# Reading Changes in a Binder for a DUF1697 Domain Protein

The target is a DUF1697 domain-containing protein from Acidobacteriota.

Target sequence: MHDAIVKDFIFDISVMVRSIAEIEEIIANNPYVGQFESDKDVHVFFLGSELTAEQKDQLDEKANDNEFIMVDGRTVYYMLKISILDSALGKGFLDKKLKIVNTARNWRTTKKLAEL

Starting binder, the first template: SRMAELRRLAEQLANGEPFDEDAYEGALLMYDVEAIRLQRDPGATLAEVQELAEIAQLIERAKRRMREQQNQ

Co-folded model of the target and the binder:
Amino acid sequence: MHDAIVKDFIFDISVMVRSIAEIEEIIANNPYVGQFESDKDVHVFFLGSELTAEQKDQLDEKANDNEFIMVDGRTVYYMLKISILDSALGKGFLDKKLKIVNTARNWRTTKKLAEL
Amino acid sequence: SRMAELRRLAEQLANGEPFDEDAYEGALLMYDVEAIRLQRDPGATLAEVQELAEIAQLIERAKRRMREQQNQ
């Protein structure tokens, strides 16, 4: 009971349900390496579930010359040429329109998670 | 304690201060460190889990306030 309560309560709220090995793979698979100068230009979204085909199509439609999106399983890589506050996902597209449980960390924070 | 420090930061973020991305990401990292510690600790208490959950709610509130841009 204790372990089940701790696992469900903490990780379901944060949606950070990844092993260290999974985070290492996420880091290794960033498609935007070499295309950004600041670790704040990329955000990694950790999803609670994979997107349906319809949800993925809707997400892909948000990509533009300033916002680059790559979906890989339960992970979304988001590279920005604008502030996260001005961006579609920063304004809550995943929460409000797709209604999928998610949490995001910028690239610097994501890399530090693998070192824990 | 690190949990107490994290709560203070989360409360500051949730109380409508202008968005500070570095402070927000710092709070997220501190949250993740505490979550991993509790996950790995078979002696973690319900009170510790609930405290971290309350901190998560404060962080989410800060995020929503920043998205709403309530500067009026």
């Amino acid at each position: 009971m204790h372990d089940a309560i701790v696992k469900d309560f903490i990780f379901d709220i944060s949606v950070m349900v990844r092993s260290i090995a999974e985070i290492e793979e996420i880091i290794a698979n960033n498609p935007y390496v070499g295309q950004f100068e600041s670790d704040k230009d990329v955000h990694v979204f950790f999803l609670g579930s994979e997107l349906t085909a319809e949800q993925k199509d809707q997400l892909d439609e948000k990509a533009n010359d300033n916002e680059f999106i790559m979906v890989d399983g339960r992970t979304v890589y988001y590279m920005l040429k604008i502030s996260i506050l001005d961006s579609a996902l920063g304004k809550g597209f995943l929460d409000k329109k797709l209604k999928i449980v998610n949490t995001a960390r910028n690239w610097r924070t994501t890399k530090k998670l693998a070192e824990l | 304690s690190r949990m107490a420090e994290l709560r203070r930061l989360a409360e500051q973020l949730a109380n409508g201060e202008p968005f500070d991305e570095d402070a927000y990401e710092g709070a997220l990292l501190m949250y993740d460190v505490e979550a991993i510690r509790l996950q790995r600790d078979p002696g973690a208490t319900l009170a510790e889990v609930q405290e971290l959950a309350e901190i998560a709610q404060l962080i989410e509130r800060a995020k929503r306030r920043m998205r709403e841009q309530q500067n009026q």

The structures and binding effects described here are all computed predictions, not laboratory measurements.

## 1. L38A, A44E, A53L, K63Y

What is the effect of L38A, A44E, A53L and K63Y together on predicted binding to the target? Negative, and by a large margin. In the template, the binder's Ala53, on helix 3, rests against the target's Phe9, and Lys63 grazes Asp95. Leu38 and Ala44 touch nothing lasting. The model finds no trustworthy placement for the new design, so its contacts cannot be read and no single change can be blamed. The template stays.

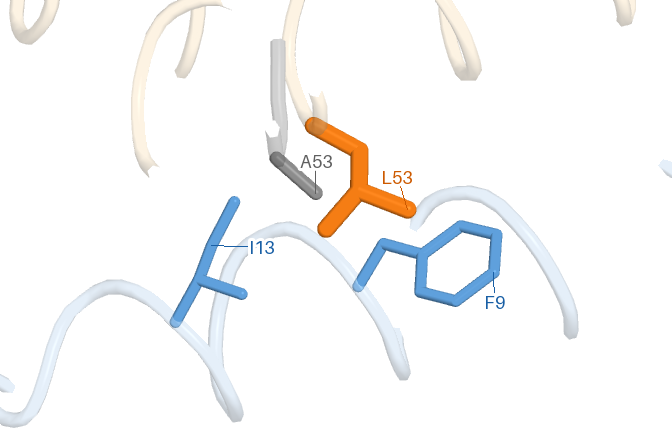
Close-up of A53L near the target's Phe9 and Ile13, with the old side chain gray, the new one orange and the target's residues blue. Here and below, any dashes link polar atoms that lie close in one sampled model; the text follows the consensus of the predictions, so the two can differ.

## 2. E21N, L28Y, D32V, A44N

I'd welcome your opinion on whether E21N, L28Y, D32V and A44N push the binder's predicted affinity up or down. Down, a long way. Three of these positions face the target from helix 2: Glu21 hydrogen-bonds to His43, Leu28 lies against Arg105, and Asp32 forms a salt bridge with Arg105 while touching Leu113. Valine has no charge to pair with Arg105, which may contribute, but the changes came together and the predicted placement is unreliable. The template is kept.

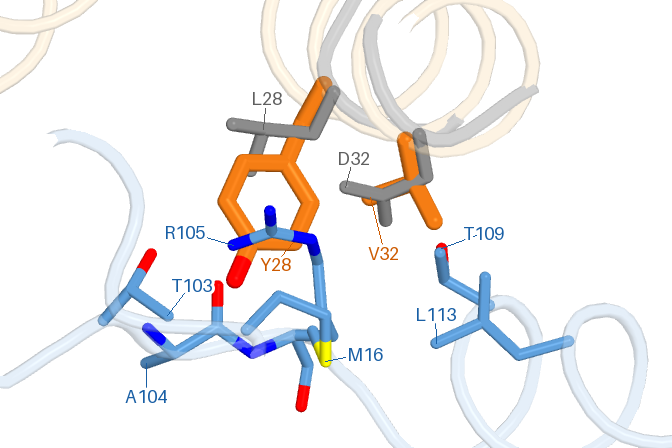
Close-up of L28Y and D32V, the variant laid onto the earlier design's pose, with the target's Arg105, Thr109 and Leu113 among the residues drawn.

## 3. A53M, Q70H

We are deciding which designs to keep: should the A53M, Q70H variant bind the target worse than the template? No, it is predicted to bind better. On helix 3, Met53 stays against the target's Phe9, as Ala53 did. Farther along, Gln70 touches nothing, whereas His70 reaches Leu85 and Asp86. That new contact may help, though the two changes are not separated here. This design becomes the template.

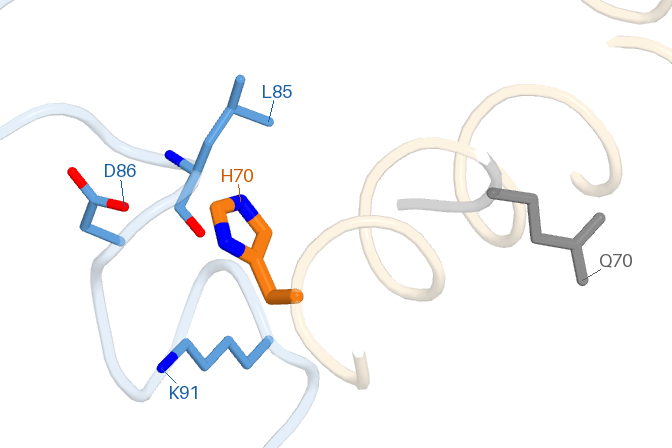
Close-up of Q70H, the old binder laid onto the new pose, with the target's Leu85, Asp86 and Lys91.

## 4. D22P

Is predicted binding to the target preserved, improved or reduced following D22P? Reduced, heavily. Asp22, on helix 2, forms salt bridges with the target's Lys40 and Arg108. Pro22 touches nothing, and having no charge, it cannot replace those pairings, which probably accounts for some of the loss. The whole pose also shifts: Phe19 leaves Leu85 and Glu25 leaves Arg105, while Ile36 gains contact with Leu116. The template is unchanged.

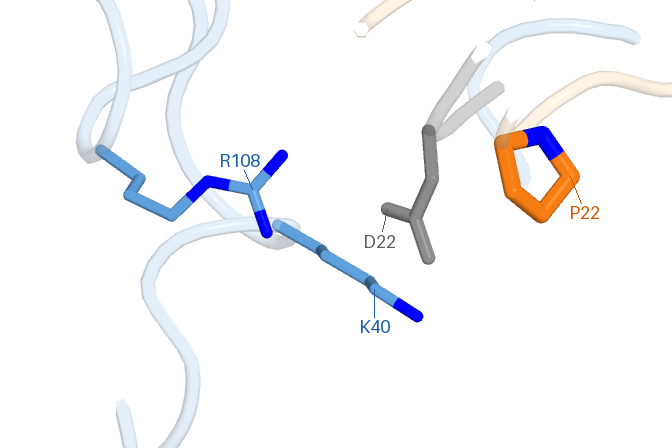
Close-up of D22P with the target's Lys40 and Arg108.

## 5. L28F, A44K, L52A, Q69E

Would L28F, A44K, L52A and Q69E make the binder better? Probably not; it is predicted to be worse. Phe28 keeps Leu28's place against the target's Arg105. On helix 3, Leu52 sits against Phe9, but the shorter Ala52 only just reaches it, a plausible source of the loss. Lys44 gives up a faint contact with His2, and residue 69 touches nothing either way. Glu21 gains a hydrogen bond to Asn106, evidently not enough to compensate. With four changes at once, the cause stays open, and the template remains.

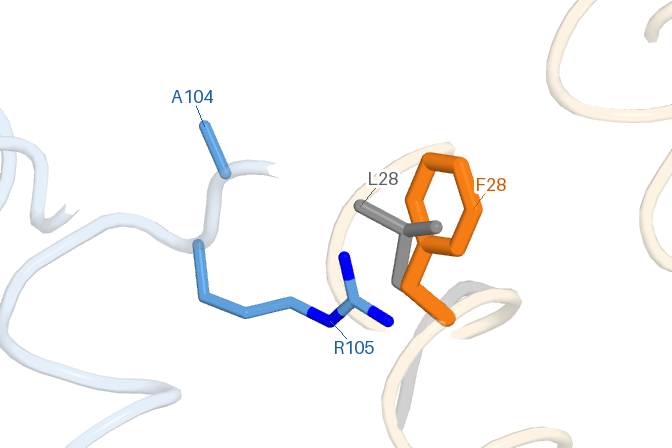
Close-up of L28F with the target's Ala104 and Arg105.

## 6. V33A

What is the effect of V33A on predicted binding to the target? Positive. Position 33 lies on helix 2, facing the target's Leu116. Ala33 still touches that leucine, and the binder's Leu29 and Ile36 now touch it too, while Glu21 gains a hydrogen bond to Asn106. The smaller side chain may leave room for its neighbors to close in. As the only change, V33A earns the credit, and the design becomes the template.

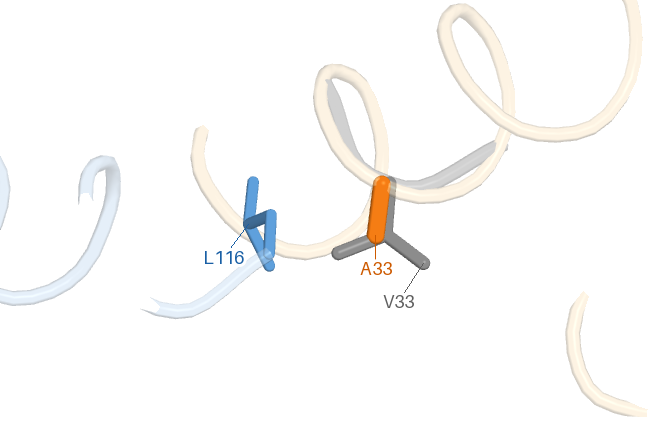
Close-up of V33A with the target's Leu116.

## 7. F19E, L38V

I'd welcome your opinion on whether F19E and L38V push the predicted affinity of the binder up or down. Neither direction, it seems. Phe19, in the loop before helix 2, touches the target's Leu85; the charged Glu19 touches nothing. Val38 makes a marginal contact with Val6 where Leu38 has none. The Phe19 contact may therefore matter little, unless L38V hides a small cost. The template is not replaced.

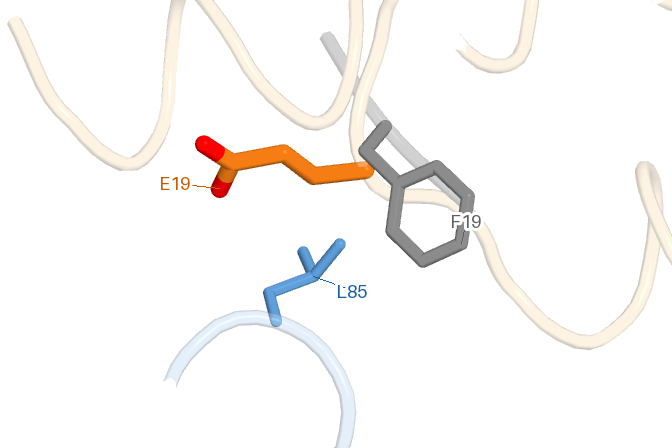
Close-up of F19E with the target's Leu85.

## 8. A33I, R67A

We are deciding which designs to keep: should the A33I, R67A variant bind the target worse than the template? Yes, far worse, by prediction. On helix 3, Arg67 hydrogen-bonds to the backbone of Gly90, lies along Lys91 and pairs with Asp95, though it sits near the like-charged Lys96. Ala67 keeps only the Lys91 contact, having no polar group to replace the rest. Ile33 still meets Leu116, but Leu29 loses it, and Glu21 loses its bond to Asn106. New contacts from Lys63 to Asp95 and His70 to Lys91 do not rescue the design. The two changes' shares are unknown, and the template stands.

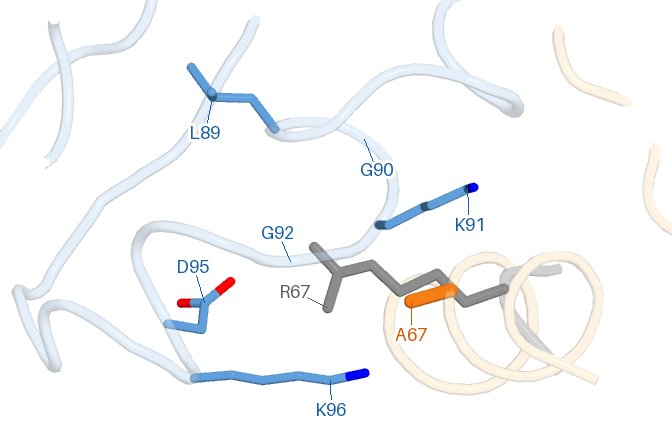
Close-up of R67A with the target's Gly90, Lys91, Asp95 and Lys96 among the residues drawn.

## 9. L29Q, V49L

Is predicted binding to the target preserved, improved or reduced following L29Q and V49L? Preserved. Leu29, on helix 2, touches Thr109, Lys112 and Leu116. Gln29 keeps the first two and adds a hydrogen bond to Thr109, but drops Leu116. Leu49, on helix 3, loses Val49's contact with Val6. The pose shifts: Arg40 gains a hydrogen bond to the backbone of Leu116, while Phe19, Glu21 and Asp22 lose contacts with Leu85, Asn106 and Arg108. Gains and losses may roughly cancel. The template stays as it is.

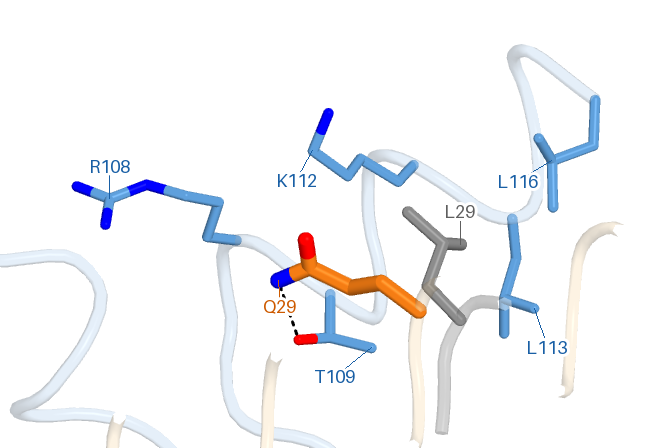
Close-up of L29Q with the target's Thr109, Lys112 and Leu116 among the residues drawn.

## 10. Y31K, L52F

Would Y31K and L52F make the binder better? Probably not; predicted binding looks unchanged. Tyr31, on helix 2, hydrogen-bonds to the backbone of the target's Ile10 and rests on Ile13 and Ser14. Lys31 loses all of this and sits near Arg105, a like charge. On helix 3, Phe52 swaps Leu52's contact with Ile10 for one with Phe9. That aromatic contact might offset the damage, but the contacts alone do not explain so even a result. The template carries on.

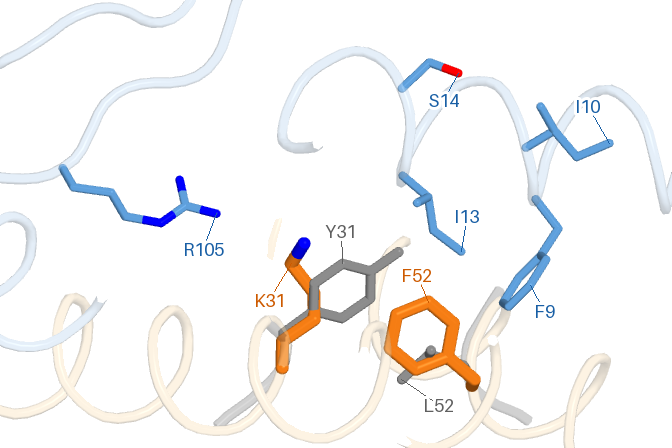
Close-up of Y31K and L52F with the target's Phe9, Ile10, Ile13, Ser14 and Arg105.

## 11. E25D, L28F, L38N, R40A

What is the effect of E25D, L28F, L38N and R40A on predicted binding to the target? Negative, strongly so. Glu25 is a hub on helix 2: it lies against Arg105 and Asn106 and hydrogen-bonds to Thr109 and the backbone of Asn106. Aspartate keeps the charge but is shorter, so it may not reach as well. Leu28 touches Arg105, Arg40 only skims Ile20 and Leu116, and Leu38 is free. The variant's pose is too uncertain to assign blame, and the template is retained.

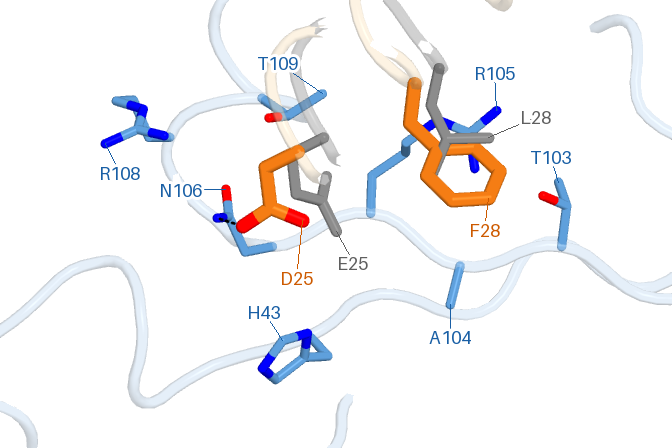
Close-up of E25D and L28F with the target's Arg105, Asn106 and Thr109 among the residues drawn.

## 12. R67Q

I'd welcome your opinion on whether R67Q pushes the predicted affinity of the binder up or down. Neither direction, it seems. Gln67 keeps the hydrogen bond to the backbone of the target's Gly90. It gives up Arg67's contact with Lys91 and salt bridge with Asp95, but also its closeness to Lys96. Losing an attraction and a repulsion together may leave little net effect. The template does not change.

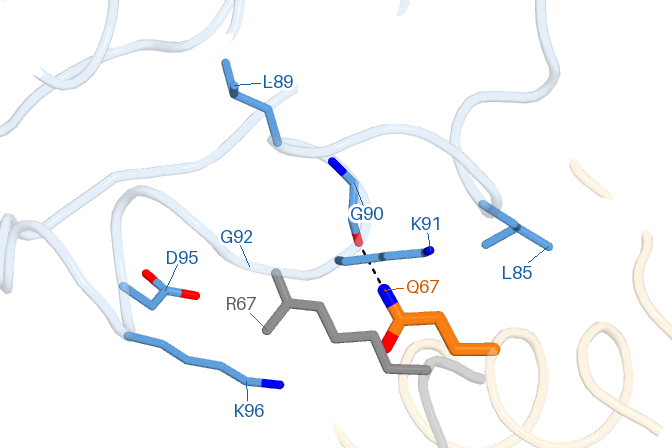
Close-up of R67Q with the target's Gly90, Lys91, Asp95 and Lys96 among the residues drawn.

## 13. A35F, L38S

We are deciding which designs to keep: should the A35F, L38S variant bind the target worse than the template? No, about the same, by prediction. On helix 2, Ala35 brushes Ile10 and Ser14; the larger Phe35 settles against Phe9 and Ser14. Residue 38 touches nothing before or after. Arg40 gains a hydrogen bond to the backbone of Leu116, but Phe19 loses Leu85 and Glu21 loses Asn106, which may balance the gains. The template holds.

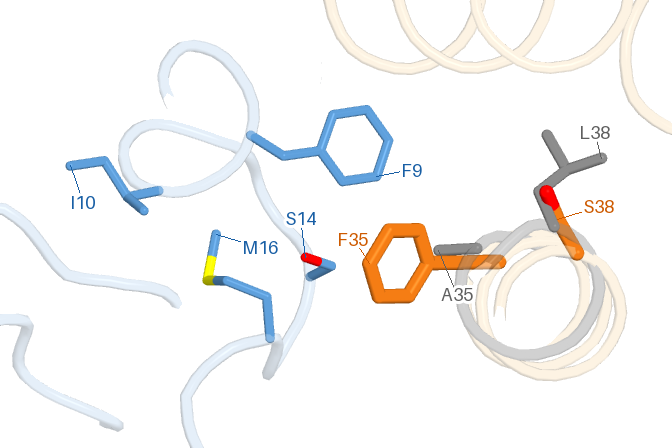
Close-up of A35F and L38S with the target's Phe9, Ile10, Ser14 and Met16.

## 14. D22Q, L28Q, D32F, Q39W

Is predicted binding to the target preserved, improved or reduced following D22Q, L28Q, D32F and Q39W? Reduced, by a wide margin. All four lie on helix 2. Asp22 pairs with Lys40 and Arg108, and Asp32 with Arg105; their replacements carry no charge, so lost salt bridges are a reasonable suspicion. Leu28 also touches Arg105, while Gln39 has no lasting contact. The model cannot place this variant dependably, so the changes cannot be told apart. The template remains in use.

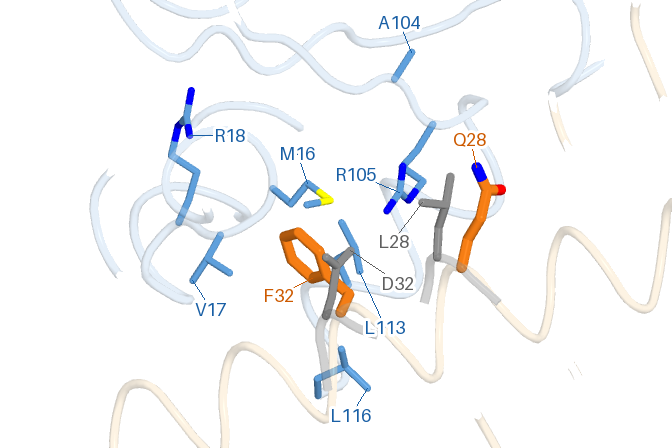
Close-up of D32F and L28Q with the target's Arg105, Leu113 and Leu116 among the residues drawn.

## 15. Y24F, D41S, V49A, R67Q

Would Y24F, D41S, V49A and R67Q make the binder better? Probably, yes, according to the prediction. Gln67 now hydrogen-bonds to the backbone of the target's Leu85 and touches that residue, while Ala49 meets Phe9 instead of Val6. Residues 24 and 41 touch nothing before or after. Phe19 loses Leu85 and Glu21 loses Asn106. Because R67Q alone looks neutral in design 12, it does not explain the gain by itself; the combination gets the credit. This design becomes the template.

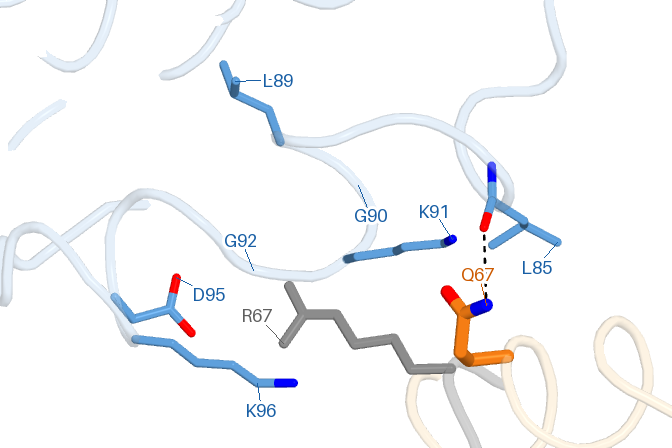
Close-up of R67Q with the target's Leu85, Gly90, Lys91 and Asp95 among the residues drawn.

## 16. Q50E, H70Q

What is the effect of Q50E and H70Q on predicted binding to the target? Negative. His70, near the end of helix 3, touches Leu85 and Asp86 and hydrogen-bonds to Asp86. Gln70 keeps Leu85 but trades Asp86 for Lys91, and losing that polar contact may hurt. Residue 50 touches nothing either way. Elsewhere, Lys63 pairs with Asp95 and Arg64 touches it, but Glu60 brings a like charge near it; Asp22 loses Arg108, and Gln67 loses its bond to Leu85. The template is kept.

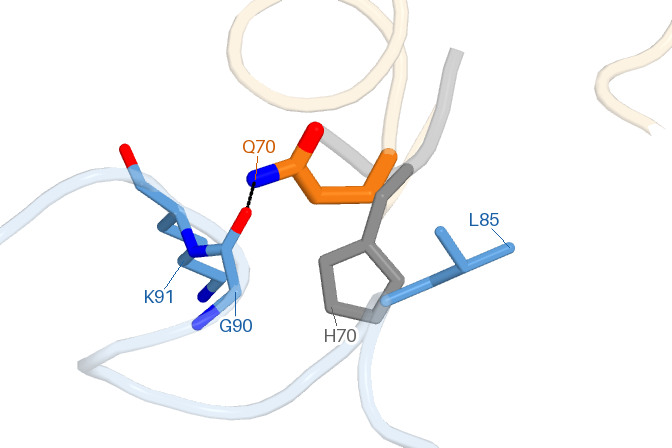
Close-up of H70Q, the old binder laid onto the new pose, with the target's Leu85, Gly90 and Lys91.

## 17. L29I

I'd welcome your opinion on whether L29I pushes the predicted affinity of the binder up or down. Down, sharply. Leu29 touches Thr109, Lys112 and Leu116; Ile29 keeps only Lys112. The two side chains are equally large and greasy, so shape probably matters here. Glu25 gains a salt bridge with Arg108 but leaves Arg105, Glu21 swaps His43 for Leu85, and Asp22 loses Arg108. The template survives.

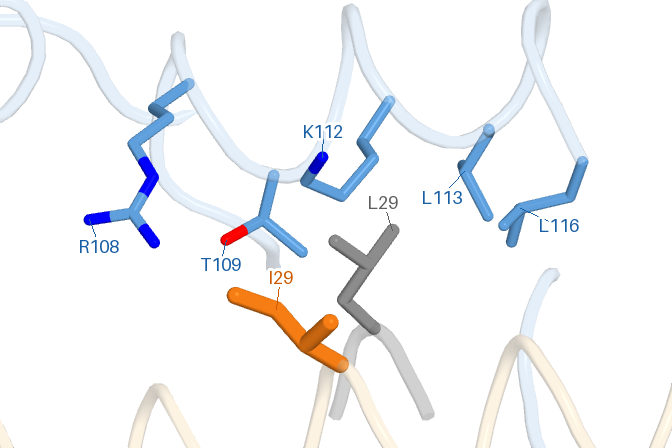
Close-up of L29I with the target's Thr109, Lys112 and Leu116 among the residues drawn.

## 18. E25I, A35I

We are deciding which designs to keep: should the E25I, A35I variant bind the target worse than the template? Yes, far worse, by prediction. Isoleucine cannot make Glu25's side-chain hydrogen bonds to Thr109 and the backbone of Asn106, a likely part of the loss. Ala35 rests on Met16, and the effect of enlarging it is not isolated. No dependable pose emerges, so the new contacts stay unknown. The template is untouched.

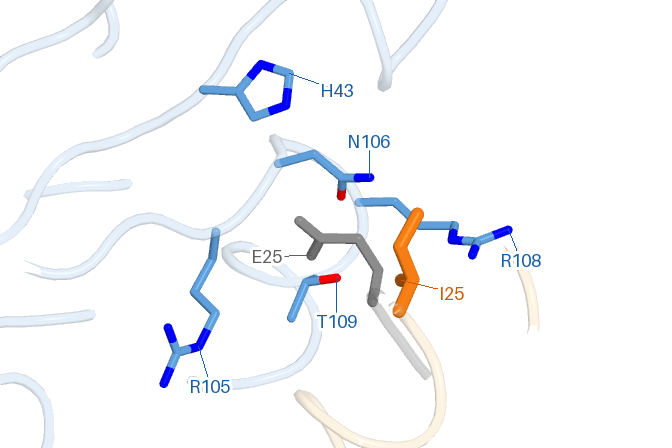
Close-up of E25I, the variant laid onto the earlier design's pose, with the target's Arg105, Asn106 and Thr109 among the residues drawn.

## 19. Q50R, M53A

Is predicted binding to the target preserved, improved or reduced following Q50R and M53A? Preserved. Met53 touches the target's Phe9, and the smaller Ala53 does not, while residue 50 has no lasting contact in either form. The Phe9 contact at this position may therefore add little, unless Q50R masks a cost. The template stays.

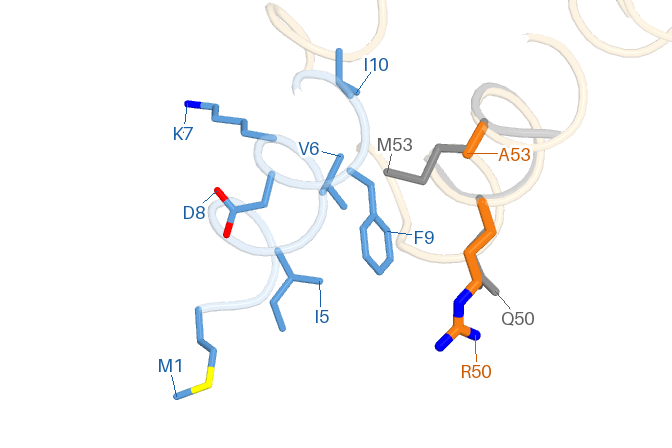
Close-up of M53A and Q50R with the target's Val6, Phe9 and Ile10 among the residues drawn.

## The best design

The best overall is design 15, which carries A53M, Q70H, V33A, Y24F, D41S, V49A and R67Q and is predicted to bind far better than the starting binder.

Final binder sequence: SRMAELRRLAEQLANGEPFDEDAFEGALLMYDAEAIRLQRSPGATLAEAQELMEIAQLIERAKRRMQEQHNQ

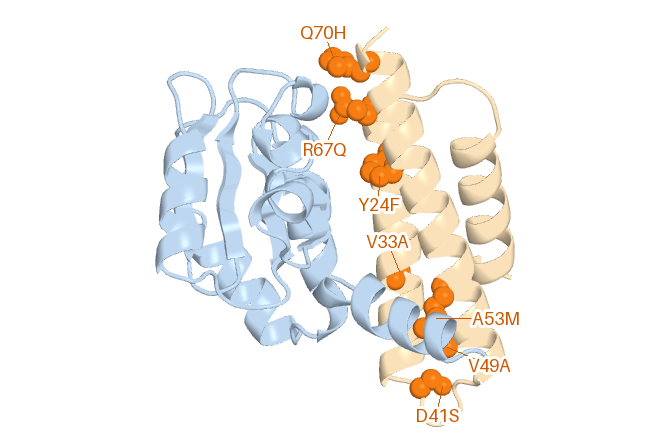
The whole final complex, with the target pale blue, the binder pale orange and the side chains that differ from the start as orange spheres.

## What this target wants from a binder

The predictions favor a helix 2 that matches the target's basic patch with acids. Asp22 faces Lys40 and Arg108, and D22P alone is costly. Asp32 faces Arg105, and Glu25 bonds with Asn106 and Thr109; every replacement tried at either position falls in a much weaker design, though always alongside other changes.

Between these acids, the helix needs well-fitted greasy side chains. Leucine suits position 29, where isoleucine fails and glutamine, tested with V49L, seems tolerable. Alanine beats valine at position 33, beside Leu116, so bulk there is best avoided. Leu28 is best left alone, since no design that replaces it does well, though none tests it singly.

Helix 3 is more forgiving. Position 67 accepts glutamine in place of arginine, while alanine appears only in a much weaker pair. Histidine at 70 is favored by the designs that add and remove it, both with a companion change. Positions 49 and 53 tolerate small or medium greasy side chains in some combinations, and position 19, in the loop, seems to tolerate even a charge.